The target is a helix-turn-helix domain-containing protein from Niabella, or possibly one domain of it: MKYFRTQLHLSQRELAAFLGISQSLLSMYEKDLRELPAGASLKLSQLQLQLQQFQRQKPAPDPKRSLHTQKSMLKLEKLLNRQILKAENDAERLGDVLDKMKEQQKQLELKLAFIKRLMEKDGPWPEDMSWMRNTALDARADLDGCDTAQQQPVIYKLLLLKAKLEVARQMQEIVKNNYRENRRRRVCED

The starting binder is a nanobody of 125 residues: QVQLQESGGGTVQPGGSLKLSCSAAPESFILLDPVGWFRQAPGQEREFVAGIKLVRRETYYADSVKGRFTISRDNAMNAVYLQMNSVKAEDTAVYYCAASHSSKDVRREGGYSYWGQGTQVTVSS

The predicted pose of the binder on its target:
Amino acid sequence: MKYFRTQLHLSQRELAAFLGISQSLLSMYEKDLRELPAGASLKLSQLQLQLQQFQRQKPAPDPKRSLHTQKSMLKLEKLLNRQILKAENDAERLGDVLDKMKEQQKQLELKLAFIKRLMEKDGPWPEDMSWMRNTALDARADLDGCDTAQQQPVIYKLLLLKAKLEVARQMQEIVKNNYRENRRRRVCED
Amino acid sequence: QVQLQESGGGTVQPGGSLKLSCSAAPESFILLDPVGWFRQAPGQEREFVAGIKLVRRETYYADSVKGRFTISRDNAMNAVYLQMNSVKAEDTAVYYCAASHSSKDVRREGGYSYWGQGTQVTVSS
Repeated sequence: MKYFRTQLHLSQRELAAFLGISQSLLSMYEKDLRELPAGASLKLSQLQLQLQQFQRQKPAPDPKRSLHTQKSMLKLEKLLNRQILKAENDAERLGDVLDKMKEQQKQLELKLAFIKRLMEKDGPWPEDMSWMRNTALDARADLDGCDTAQQQPVIYKLLLLKAKLEVARQMQEIVKNNYRENRRRRVCED
Repeated sequence: QVQLQESGGGTVQPGGSLKLSCSAAPESFILLDPVGWFRQAPGQEREFVAGIKLVRRETYYADSVKGRFTISRDNAMNAVYLQMNSVKAEDTAVYYCAASHSSKDVRREGGYSYWGQGTQVTVSS
């Protein structure tokens, strides 16, 4: 027999107690090694019939479990709202960081290109070459702090936050739909 | 760098509708937030039309276009749209798409780092 009791989440011990038999005998019966006593066999058949009839009636959910489920859904919704707000704030902050890095990079690249042009042969200030060389070196060093390589970790974190927001908002819709369905069922039970 | 391109401009009758598109390359709108639409009529200063903060899912409109225009994006983050309904003669302008990686005031052009070349919209009988 495919186990009727597993459909109801009944242990062998629970079912055996109801049938008035040992757990060992029920275990052997489920393995097709023994037959049940006539009284236990009849009681099992009656229980199976009662479940079948009950399932055909499409029984309403337990109202106390429905309310508990509803409260748990509200807790998850509050958690999601807090996580979404934090992720939105973090994404804006990282967007600001990325924007500043890109602007600084643009300014330093222009500075470096301009200084290099001034240093070319026939430049207007040959006696200022030490200043130009040092200024170009400083610009290259400053670029190490804001260039494409330094931007990549920030971009990665920003993409992760955007993916997190997408998932959290999808879960919000799932929770809202389940909450509406659970409330409709409760109203019908009155 | 990031290049924005507008499309969908043209001539439309008063009361009609038009849909503008903006695309970004090489960066898609995944990294660009906010995105805005501005317009400039001849002899006028460029003015804000509509904006969207993609992360916060917030939309912004100039008072002159509220209820008539809608800013949106596609699901693949490849384009941002400006749906123009119930257009008026005063809507005639060159329309510009703008974007940046951050802006605290989506309504001001100074908060945008990247600009398209513009698309002409003409409302005439």

The site is a helical surface. On the target, an acidic stretch holds Glu88, Glu92, Asp96 and Asp99, a hydrophobic patch holds Ile155, Leu158 and Leu159, and Lys102, Lys162 and Arg169 add positive charge. The nanobody, numbered sequentially along its chain, meets the site with all three binding loops, CDR1, CDR2 and CDR3. All structures and effects on binding here are computed predictions, not laboratory measurements.

## Trial 1: H101L

The binder's His101, in CDR3, rests against target Leu98, Asp99 and Lys102. What happens to affinity when H101L is introduced?

Predicted affinity holds steady, and the starting design remains the running best. Leucine reaches the same target residues, suggesting that histidine's polar ring is not essential.

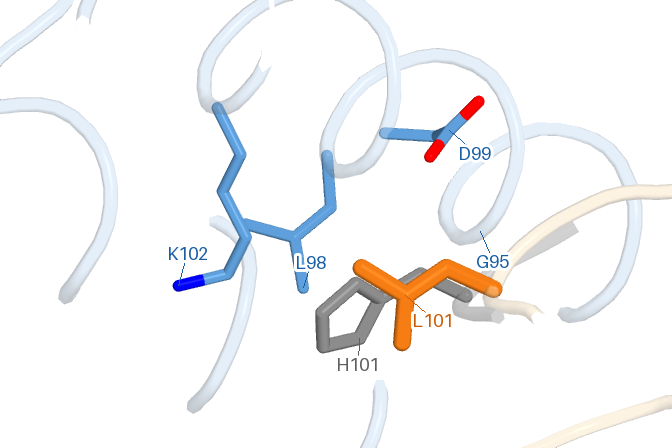
H101L beside target Leu98, Asp99 and Lys102, with the old side chain gray, the new one orange and target residues blue. In every panel, a dashed line is a polar contact in that particular model; the description keeps to bonds found in a majority of the models.

## Trial 2: E27V and L31I

In CDR1, Glu27 grazes target Lys102, while Leu31 lies against target Ile155 and Leu159. How would E27V and L31I together change engagement?

They sharply weaken predicted engagement and are dropped. The binder can no longer be placed reliably. Lost charge attraction or a poorly fitting branched isoleucine could be responsible, but the pair cannot be separated.

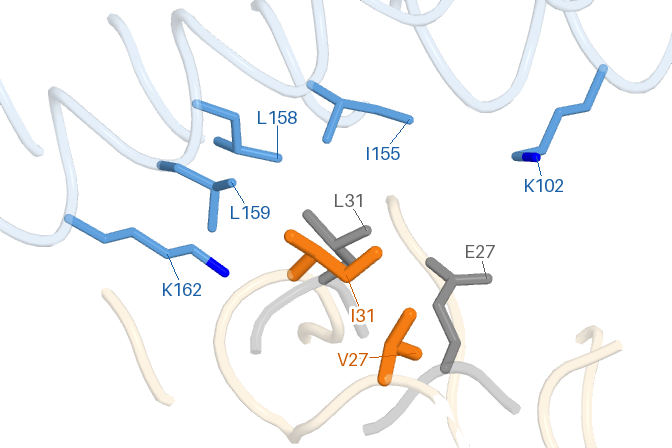
E27V and L31I with target Lys102, Ile155, Leu158, Leu159 and Lys162.

## Trial 3: F29D

Phe29, in CDR1, only brushes target Lys162. Would you keep the F29D variant or drop it?

Either way, predicted binding hardly shifts, so the running best stands. The aspartate finds no lasting partner, and the ring it replaces probably contributes little.

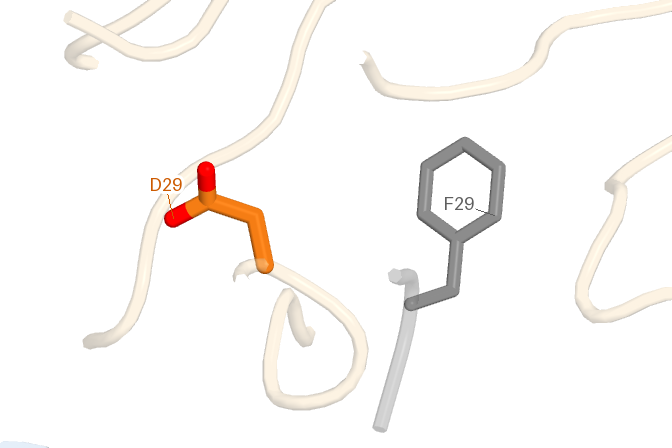
F29D, with the old binder laid onto the new pose.

## Trial 4: S102D

The binder's Ser102, in CDR3, hydrogen-bonds to target Asp96 and sits against target Asp99. What does S102D do to affinity?

Predicted affinity falls steeply, and the mutation is discarded. No dependable binding position emerges, plausibly because a negative charge now faces two others where a hydroxyl could donate a hydrogen bond.

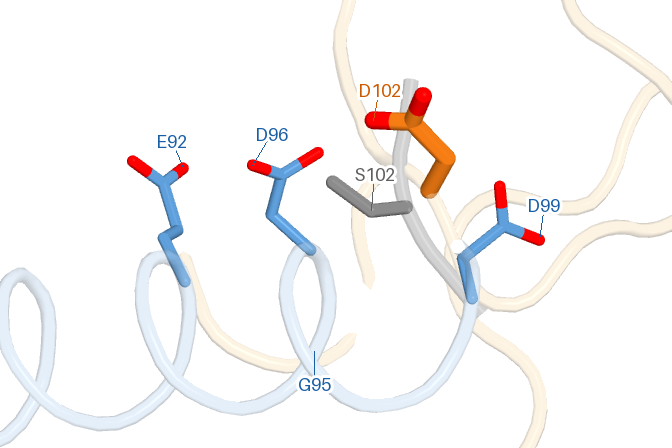
S102D with target Glu92, Gly95, Asp96 and Asp99.

## Trial 5: R56G

Arg56, in CDR2, forms salt bridges with target Glu88 and Glu92 and a hydrogen bond with target Asn89. How would R56G change engagement?

It leaves modelled engagement about the same and is not adopted. Glycine merely skims target Glu88 and Arg169, and the binder's Ser102 loses its hydrogen bond. CDR1 appears to compensate: Glu27 pairs with target Lys102, Asp33 pairs with target Lys162, and Leu31 reaches target Leu158.

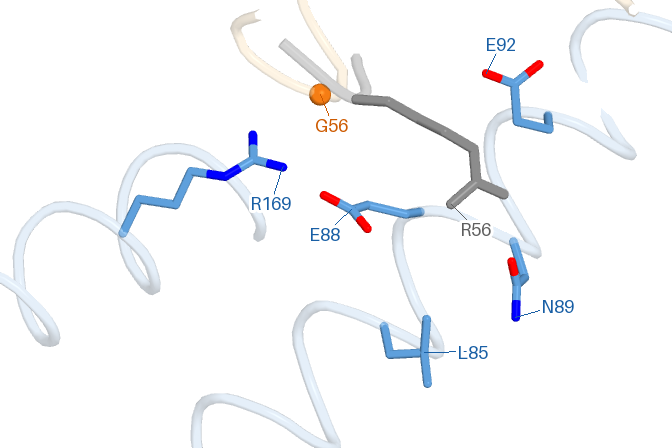
R56G with target Glu88, Asn89, Glu92 and Arg169.

## Trial 6: H101A

The binder's His101 lies across target Leu98, Asp99 and Lys102. Would you keep or drop H101A?

Drop it, since predicted binding suffers. Alanine makes only glancing contact with the target helix and no longer reaches its Lys102. Given that leucine is tolerated, the likely problem is lost bulk.

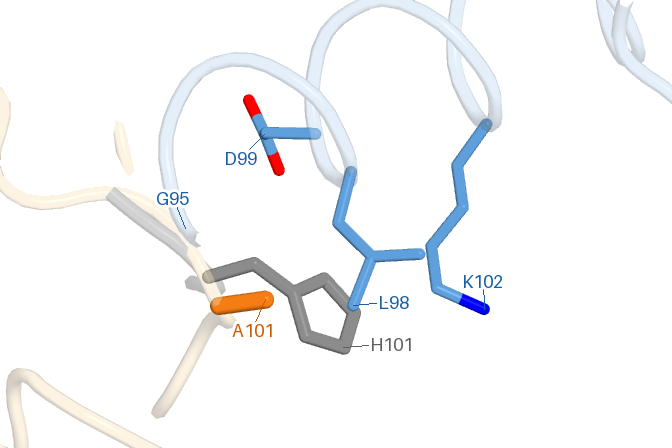
H101A with target Gly95, Leu98, Asp99 and Lys102.

## Trial 7: R57E

Arg57, in CDR2, presses against target Arg169, bringing positive charges together. What happens to affinity with R57E?

Computed affinity holds steady, so arginine stays. Glutamate does form a salt bridge with target Arg169, and the binder's Glu27 gains one with target Lys102. The contacts do not explain why this brings no benefit.

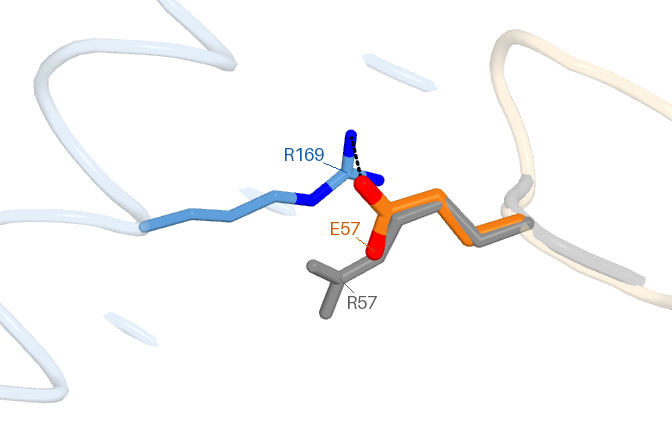
R57E beside target Arg169.

## Trial 8: R56Q and R57I

The binder's Arg56 bonds with target Glu88, Asn89 and Glu92, and its Arg57 adjoins target Arg169. How would R56Q with R57I alter engagement?

Predicted engagement is essentially unchanged, and neither mutation is carried forward. Glutamine touches the target lightly, and isoleucine has no consistent contact. The CDR1 contacts seen with R56G return, again perhaps offsetting the loss.

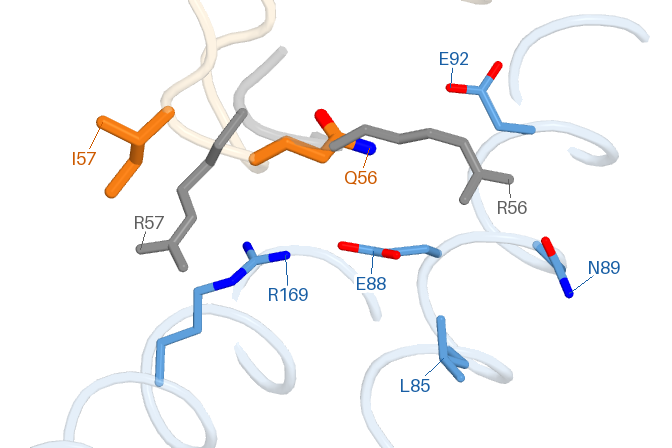
R56Q and R57I with target Glu88, Asn89, Glu92 and Arg169.

## Trial 9: D33N and H101F

Asp33, in CDR1, has no regular target partner, while His101 meets target Leu98, Asp99 and Lys102. Would you keep a variant combining D33N and H101F?

Keep it: predicted binding improves, making this the running best. Phenylalanine covers the same residues as histidine, asparagine brushes target Glu92, and the binder's Leu31 reaches target Leu158, though its Arg73 nears the like-charged target Arg169. A more hydrophobic ring could help, as could removing a negative charge near Glu92, but this trial cannot divide the credit.

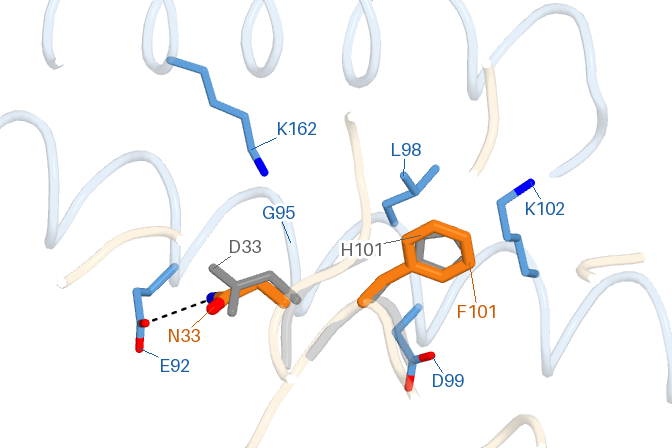
D33N and H101F with target Glu92, Leu98, Asp99, Lys102 and Lys162.

## Trial 10: R56E

The binder's Arg56 still bridges target Glu88 and Glu92. What happens to affinity when R56E is introduced?

Predicted affinity plunges, and the mutation is rejected. The binder has no reliable placement. Since glycine and glutamine are tolerated in the starting design, repulsion from the target's glutamates is a likelier cause than the lost bridges alone, although the background has also changed.

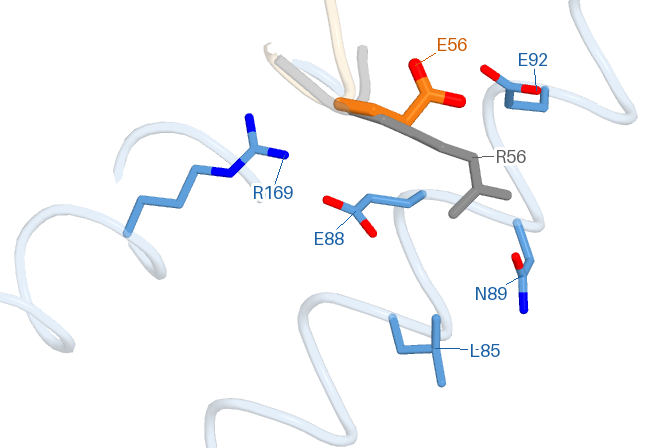
R56E, laid onto the earlier design's pose, with target Glu88, Asn89, Glu92 and Arg169.

## Trial 11: L31R

The binder's Leu31 now nestles against target Ile155, Leu158 and Leu159. How would L31R change engagement?

It greatly weakens predicted engagement, so leucine stays. No convincing complex forms. A long, charged side chain probably suits neither this hydrophobic patch nor the target lysines bordering it.

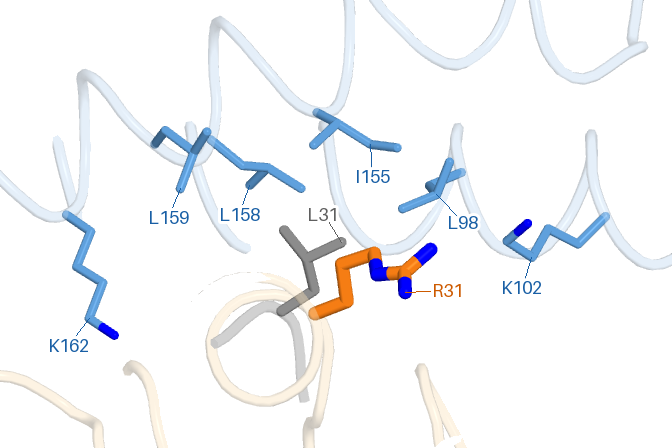
L31R with target Lys102, Ile155, Leu158, Leu159 and Lys162.

## Trial 12: Y114I

Tyr114, in CDR3, makes only slight contact with target Lys102. Would you keep or drop Y114I?

Keep it, because modelled binding improves, and it joins the running best. Isoleucine has no persistent target contact. The binder's Arg73 no longer crowds target Arg169, while its Leu31 loses target Leu158. These contacts give no clear explanation, so the effect may be indirect.

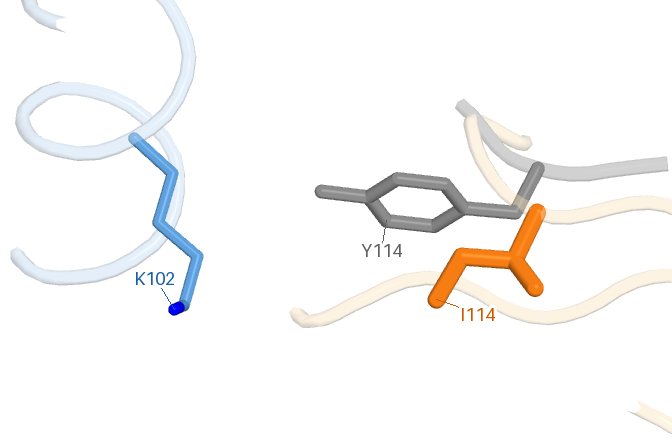
Y114I near target Lys102.

## Trial 13: F101H

The binder's Phe101 currently leans on target Asp99 and Lys102. What happens to affinity if F101H restores histidine?

Predicted affinity falls, so phenylalanine is retained. Histidine touches both residues and target Leu98 too, so wider contact is not necessarily better. This isolates a benefit from phenylalanine, whose larger, nonpolar ring may cover the helix more favorably.

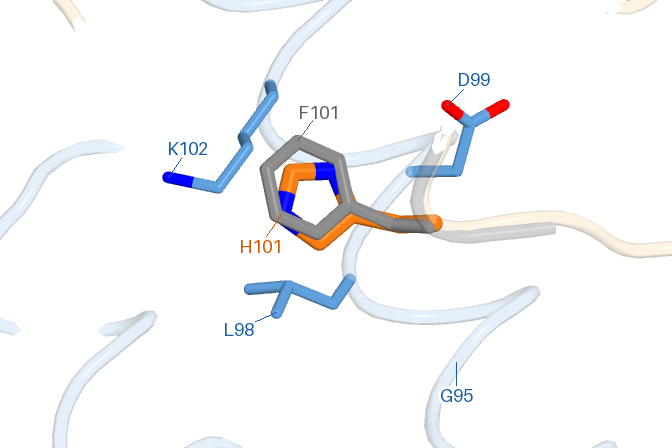
F101H with target Gly95, Leu98, Asp99 and Lys102.

## Trial 14: R107G

Arg107, in CDR3, has no stable contact with the target. How would R107G affect engagement?

It leaves computed engagement much as it is, and the running best stands. Glycine makes no stable contact either. The binder's Lys104 gains a salt bridge with target Asp96 and its Val55 reaches target Glu92, without evident benefit.

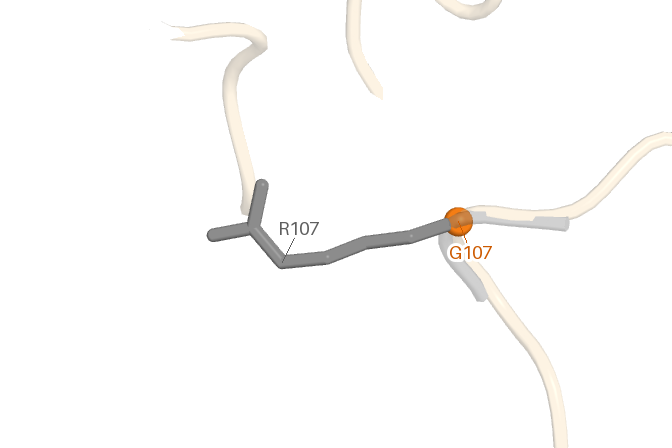
R107G, with no target residue close enough to be drawn.

## Trial 15: K104R

In the running best, CDR3's Lys104 just reaches target Asp96. Would you keep or drop K104R?

Either way, predicted binding scarcely moves, and lysine stays. Arginine settles against target Asp96 and forms a salt bridge. As in the previous trial, that bridge seems to add little, perhaps because water competes for the charges.

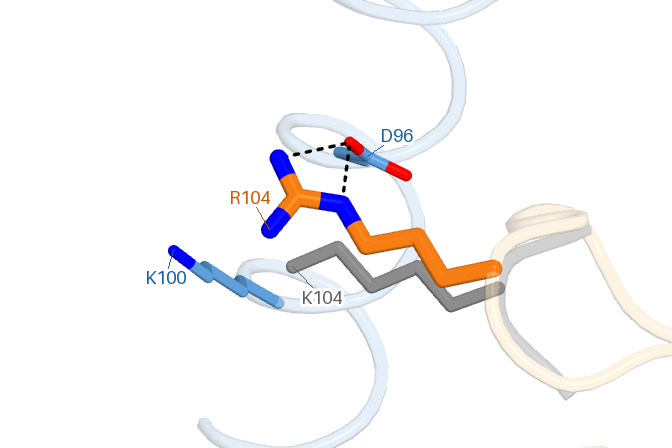
K104R with target Asp96 and Lys100.

## Trial 16: R56L

The binder's Arg56 now lies against target Glu88 and Glu92, with a salt bridge to the former and a hydrogen bond to target Asn89. What does R56L do to affinity?

Predicted affinity collapses, and the mutation is set aside. The binder's position becomes uncertain. Leucine may shield the target's acids without bonding to them. Also, the variants that tolerate losing Arg56 use the binder's Asp33 in a salt bridge, which Asn33 cannot form.

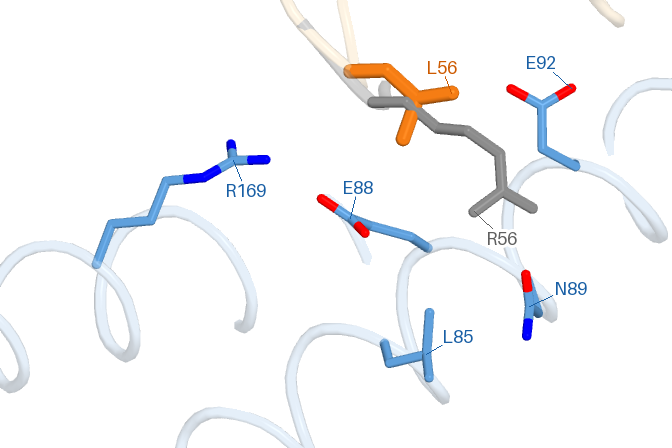
R56L with target Leu85, Glu88, Asn89, Glu92 and Arg169.

## Trial 17: P34G

Pro34, in CDR1, makes no sustained target contact. How would P34G change engagement?

It strengthens predicted engagement and enters the running best. Glycine itself has no steady partner, but neighboring Asn33 now hydrogen-bonds to target Lys162 and the backbone of target Ala91, and the binder's Val55 reaches target Glu92. Replacing rigid proline probably frees the loop to position Asn33.

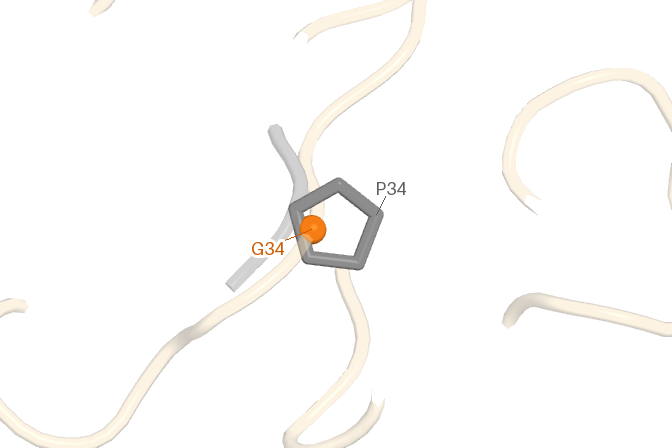
P34G, with no target residue close enough to be drawn.

## What this target wants

The best design overall carries D33N, P34G, H101F and Y114I: QVQLQESGGGTVQPGGSLKLSCSAAPESFILLNGVGWFRQAPGQEREFVAGIKLVRRETYYADSVKGRFTISRDNAMNAVYLQMNSVKAEDTAVYYCAASFSSKDVRREGGYSIWGQGTQVTVSS

Its predicted binding is far better than the starting design's, and its interface is modelled with confidence.

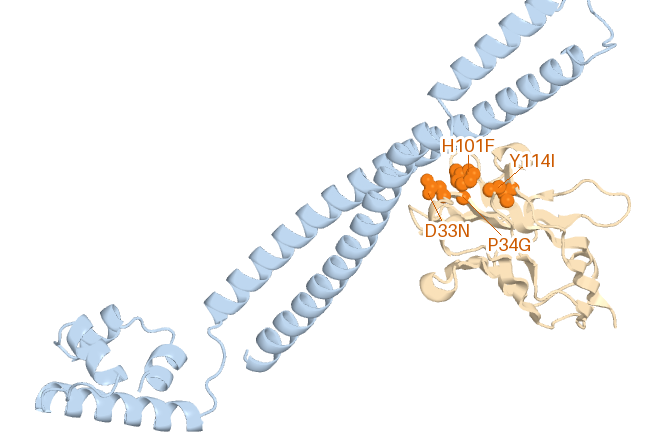
The final complex, with the target pale blue, the binder pale orange and the side chains that differ from the start as orange spheres.

In CDR1, the predictions favor hydrophobic Ile30 and Leu31 against target Leu159, with Leu31 also covering target Ile155. The backbones of binder residues 30 and 32 hydrogen-bond to target Lys162, as does Asn33, apparently helped by flexible Gly34.

In CDR2, Val55 rests against target Glu88, Ala91 and Glu92, its backbone bonding to target Arg169. Arg56 complements the target's glutamates, and although dispensable in the starting design, it is the safest choice tested.

In CDR3, the predictions favor a large nonpolar ring at 101 over target Leu98, Asp99 and Lys102. Small polar Ser102 and Ser103 hydrogen-bond to target Asp96 and Glu92 respectively, and isoleucine is preferred to tyrosine at 114.

The predictions argue against acidic residues at binder positions 56 and 102, leucine at 56, arginine at 31, alanine at 101, and E27V combined with L31I. Added salt bridges from binder positions 57 and 104 bring no predicted gain, whereas changes at 34 and 114, outside the main contacts, do.